Engineer: The target is the Phi13 family phage major tail protein from Enterococcus cecorum, or possibly one domain of it: MALVGFKKATIAVLNDELKVVSTKKYVVEGKQGKGATSSFELSGLSSEAVKAYGSDVAYYVVQDGVGDPNMKLNLLDLPFDIENEILGTLKKSEGLFLYGEATKAPNVAIMLESKALNGERVAVGIFCGKFSKDSMSANTKEDKTPTPEPDEYTVAISAKTIDDKAQYVAKAVGDTAVTALENLLFVNAAA

The starting design is a 65-residue minibinder: SNSVSAEDRQEYRFAQGDLSNDRMFLRHAERSGGAPPEFIEFLRRDIRLLRELIESYEEMFAAAQ

Where do they meet?

Analyst: The binder's two helices lie against target strands and loops. On helix 1, Phe14, Met24, Phe25, His28 and Ser32 touch the target, and Asp22 forms a salt bridge with target Lys171. Helix 2 adds Phe39, Phe42, Leu43 and Leu50. All structures and binding changes here are computed predictions, unconfirmed by measurement. Each trial makes one swap in the parent, the best design so far.

Engineer: Binder Leu43 rests against target Lys171. What does Leu43→Lys do?

Analyst: It is expected to reduce affinity, so leucine stays. The variant has no reliable bound structure, but placing one positive charge beside another probably causes repulsion.

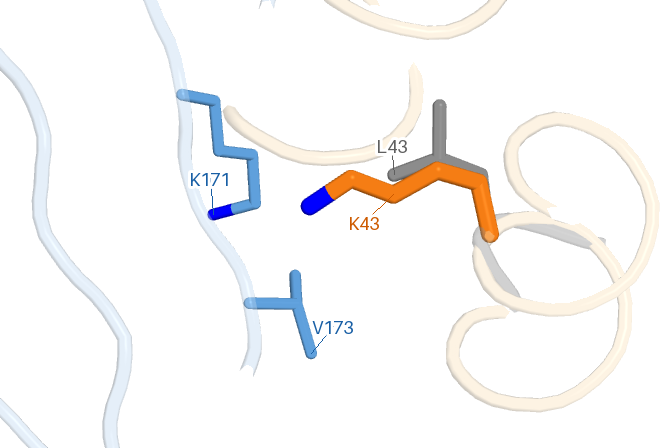
Leu43→Lys, with the old side chain gray, the new one orange, and target Lys171 and Val173 blue. Each close-up shows one of several predicted models, with close polar atoms joined by dashes; the text counts only contacts that most of the models share.

Engineer: And Phe25→Leu? That helix 1 ring touches target Val169, Ala170 and Lys171.

Analyst: This swap is expected to reduce affinity greatly and is dropped. Its contacts are uncertain. Leucine is still hydrophobic, but may be unable to fill the space occupied by a broad, flat ring.

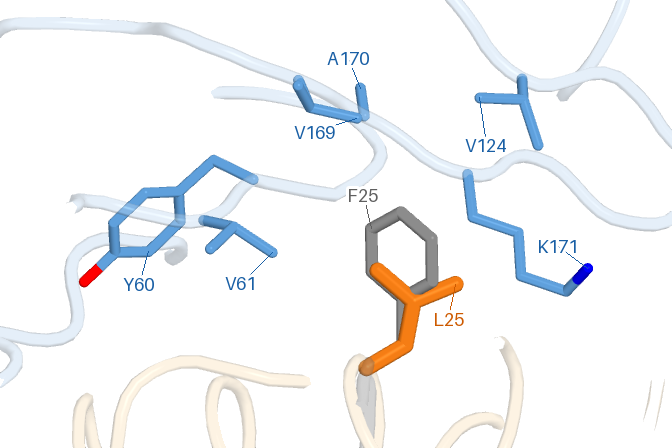
Phe25→Leu, with target residues including Val124, Val169, Ala170 and Lys171.

Engineer: On helix 2, Phe39 meets target Tyr59 and Lys171. How does Phe39→Leu fare?

Analyst: Leucine is expected to reduce affinity, so the parent stands. No dependable placement emerges, though a smaller side chain plausibly covers less of the tyrosine ring and the lysine's hydrocarbon stem.

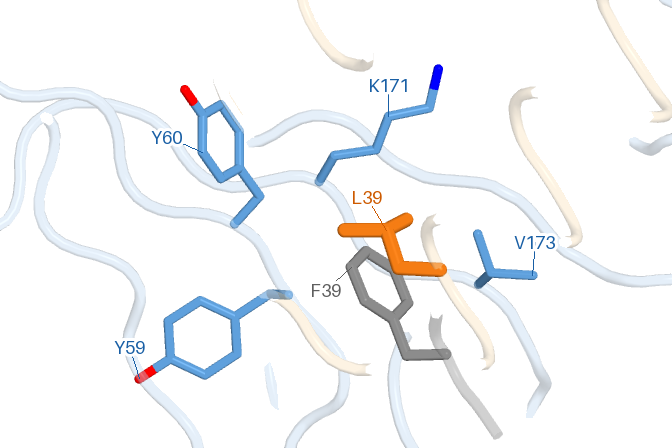
Phe39→Leu beside target Tyr59, Tyr60, Lys171 and Val173.

Engineer: What about Leu43→Pro, back at the contact with target Lys171?

Analyst: That is expected to reduce affinity sharply, and leucine again stays. The bound arrangement is unclear. Proline lacks the backbone amide hydrogen that a helix uses for bonding, so it probably distorts helix 2 as well as removing leucine's contact.

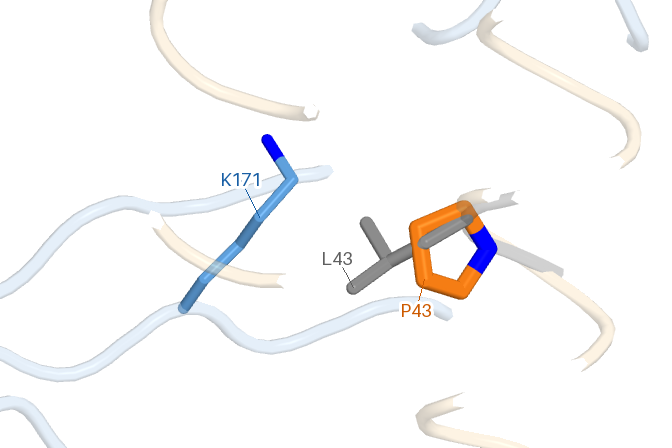
Leu43→Pro beside target Lys171.

Engineer: Ser20, on helix 1, has no consistent contact with the target. What happens with Ser20→Gln?

Analyst: Predicted affinity is about the same, and the swap is not kept. The binder shifts position, yet glutamine finds no lasting partner either, which may be why it matters so little.

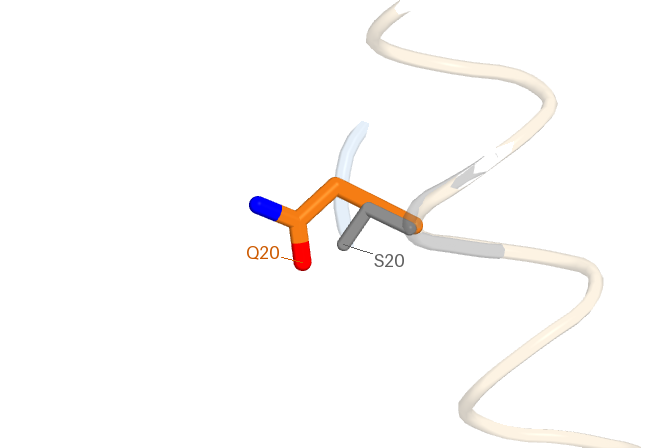
Ser20→Gln, with no target residue near enough to be drawn.

Engineer: Phe25→Tyr adds a hydroxyl to the ring lying against target Val169, Ala170 and Lys171. What follows?

Analyst: It is expected to reduce affinity, so phenylalanine remains. Tyrosine keeps only the Lys171 contact, while binder Ser32 loses target Tyr60 and binder Leu43 loses target Lys171. Binder Glu7 and Glu11 gain contacts with target Lys34 and Gly33, and binder Gln10 hydrogen-bonds to the backbone of target Ala36, apparently without compensating. The hydroxyl may be too polar or bulky for this patch.

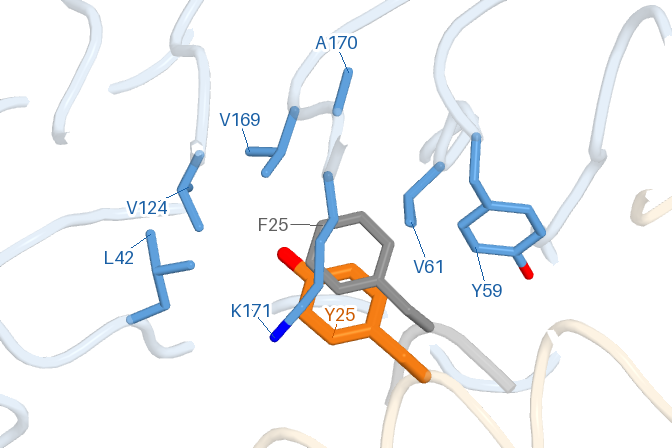
Phe25→Tyr, with target residues including Leu42, Val124, Val169, Ala170 and Lys171.

Engineer: Gly34, in the binder's loop, only grazes target Gly54. What of Gly34→Glu?

Analyst: Affinity is expected to hold about level, and glycine stays. Glu34 makes a backbone hydrogen bond to target Lys51, and binder Pro36 meets target Tyr53. These added contacts don't explain the flat result.

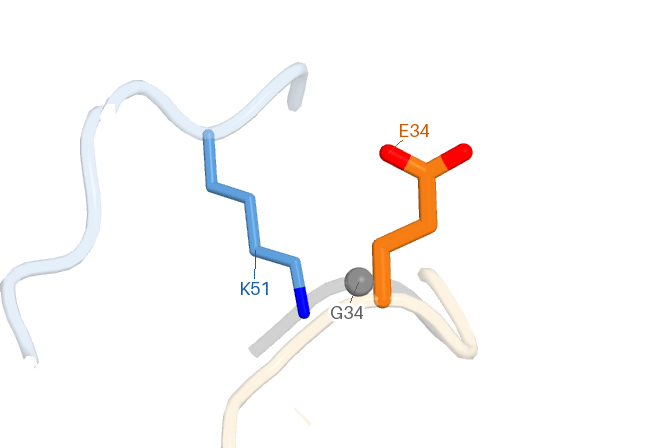
Gly34→Glu beside target Lys51.

Engineer: Phe39→Gln puts an amide in place of the ring touching target Tyr59 and Lys171. With what effect?

Analyst: Glutamine is expected to reduce affinity steeply and is discarded. How this variant sits is uncertain. The predicted loss exceeds leucine's, suggesting that hydrophobic character matters here as well as ring shape.

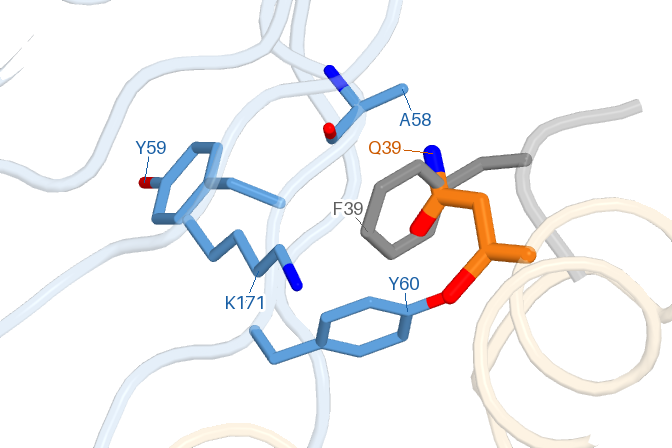
Phe39→Gln beside target Ala58, Tyr59, Tyr60 and Lys171.

Engineer: Helix 1's Met24 sits against target Leu42 and Leu45. How about Met24→Leu?

Analyst: Little change in affinity is predicted, so methionine is retained. Leucine touches only target Leu42, but binder His28 picks up target Leu45, while binder Ser32 loses target Tyr60. The gain and losses may roughly cancel.

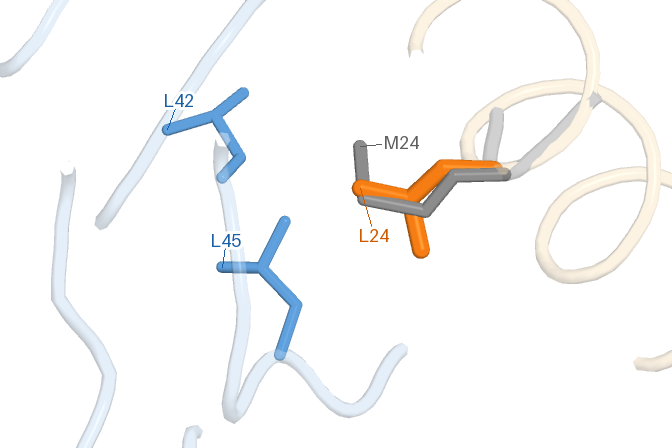
Met24→Leu beside target Leu42 and Leu45.

Engineer: Glu55, on helix 2, has no regular partner on the target. What does Glu55→Ala do?

Analyst: It is expected to leave affinity essentially unchanged and is not carried forward. Alanine finds no partner either, so the position probably lies outside the interface.

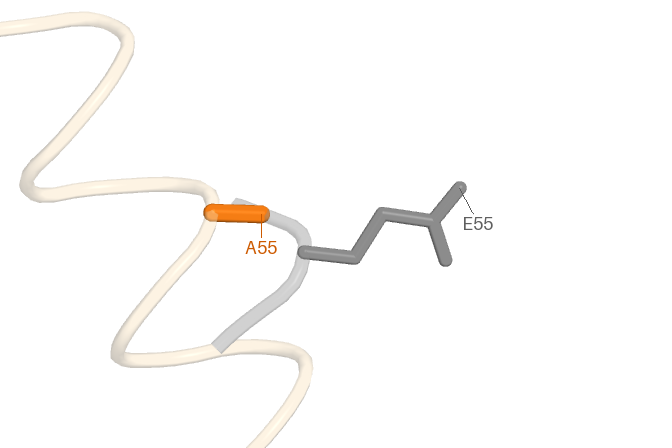
Glu55→Ala, with no target residue close enough to appear.

Engineer: Gly17, on helix 1, also lacks a consistent target contact. What comes of Gly17→Ile?

Analyst: Isoleucine is expected to enhance affinity greatly, and this variant becomes the parent. Ile17 lies against target Glu41, while binder Phe14 gains target Thr37 and binder Phe25 gains target Val124. The new side chain probably fills a gap over the glutamate's hydrocarbon stem. Replacing flexible glycine may also steady the helix.

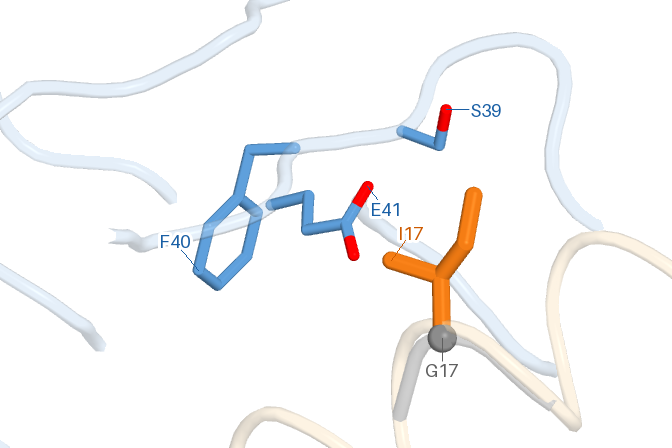
Gly17→Ile beside target Ser39, Phe40 and Glu41.

Engineer: In this parent, binder Phe39 touches target Tyr60, Lys171 and Val173. How does Phe39→Glu compare?

Analyst: It is expected to reduce affinity severely, so the ring stays. Glutamate retains only Tyr60. Binder Phe25 loses target Ala170 and binder Ala35 loses target Tyr60, although binder Phe14 gains target Asn74. No salt bridge to target Lys171 appears, and a charged group probably suits this largely nonpolar spot poorly.

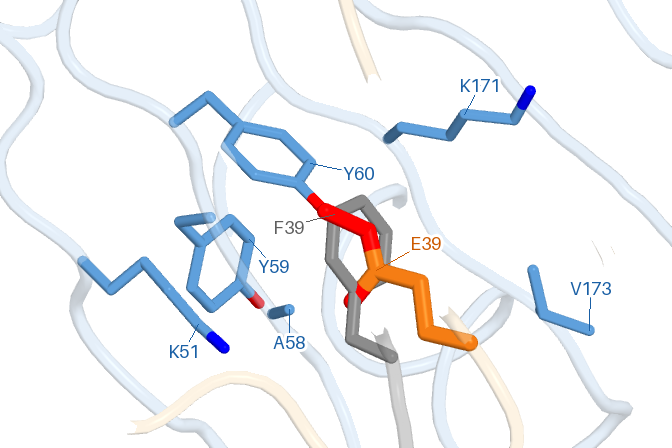
Phe39→Glu, with target residues including Tyr60, Lys171 and Val173.

Engineer: Helix 1's Phe14 now spans target Val4, Ala36, Thr37, Ser38 and Ser39. What about Phe14→Ile?

Analyst: This swap is expected to enhance affinity, and it joins Ile17 in the new parent. Ile14 touches just target Val4 and Ser39, so the contacts alone don't explain the gain. A compact, branched side chain may simply fit there with less strain.

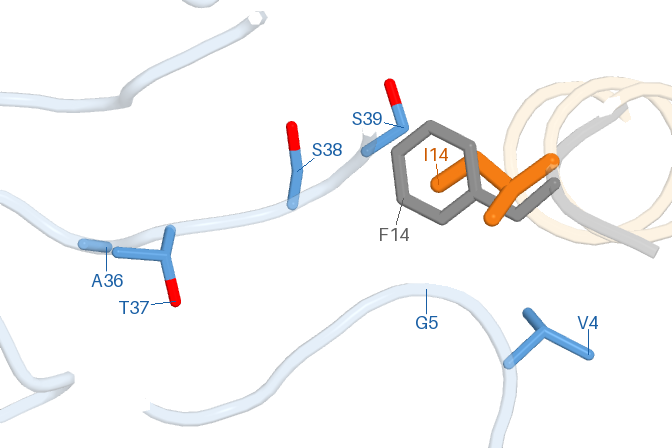
Phe14→Ile, with target residues including Val4, Thr37 and Ser39.

Engineer: Asp46, on helix 2, just brushes target Ala116 and Leu117. What does Asp46→Pro bring?

Analyst: Proline is expected to reduce affinity drastically, and aspartate is kept. The variant's placement is unresolved. With so little direct contact to lose, a disrupted helix is the likelier cause, as at binder position 43.

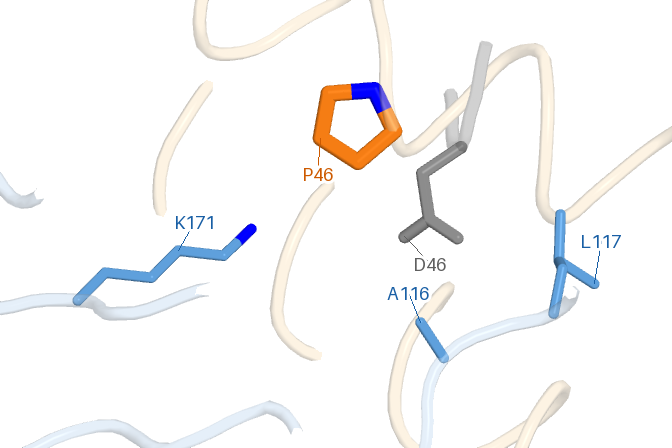
Asp46→Pro beside target Ala116, Leu117 and Lys171.

Engineer: His28, on helix 1, touches target Ser46, Tyr60 and Val62. It hydrogen-bonds to the Ser46 backbone, and its own backbone bonds to Tyr60. And His28→Gln?

Analyst: Affinity is expected to stay much the same, so histidine remains. Glutamine keeps both Tyr60 interactions and bonds to the backbone of target Leu45, giving up Ser46 and Val62, while binder Glu11 loses target Val4. One hydrogen bond plausibly substitutes for the other.

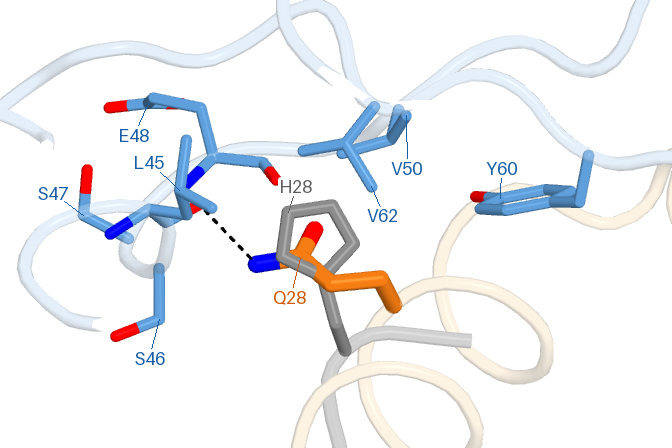
His28→Gln, with target residues including Leu45, Ser46, Tyr60 and Val62.

Engineer: Which design comes out best overall?

Analyst: The one carrying Gly17→Ile and Phe14→Ile, which together are expected to enhance affinity greatly over the start: SNSVSAEDRQEYRIAQIDLSNDRMFLRHAERSGGAPPEFIEFLRRDIRLLRELIESYEEMFAAAQ

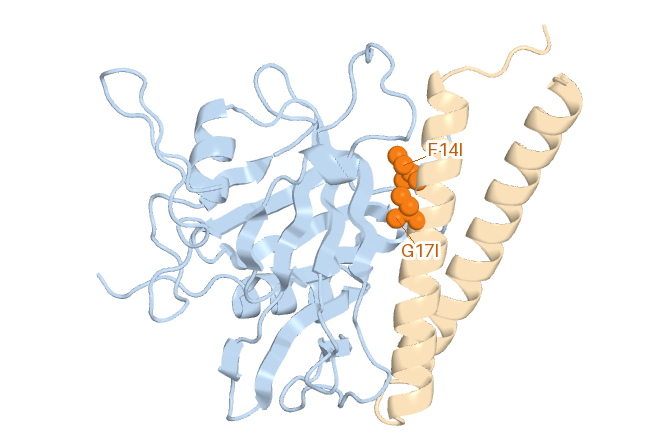
The final complex, with the target pale blue, the binder pale orange, and binder Ile14 and Ile17 as orange spheres.

Engineer: So what does this target want from a binder?

Analyst: The predictions favor isoleucine at binder position 17, against target Glu41, and at 14, against target Val4 and Ser39. They favor phenylalanine at 25, among target Leu42, Val124, Val169 and Lys171, and at 39, against target Tyr60, Lys171 and Val173. Binder Leu43 also covers target Lys171, whose charge pairs with binder Asp22. Position 24 tolerates methionine or leucine, and 28 histidine or glutamine.

In the confidently modelled final interface, binder Asp18 and Asn21 also hydrogen-bond to the target's backbone, and binder Phe42, Leu49 and Leu50 cover the patch around target Ala116 and Leu117, though no trial tests these positions or Asp22. The predictions disfavor leucine or tyrosine at 25, smaller or polar side chains at 39, a positive charge at 43, and proline within helix 2.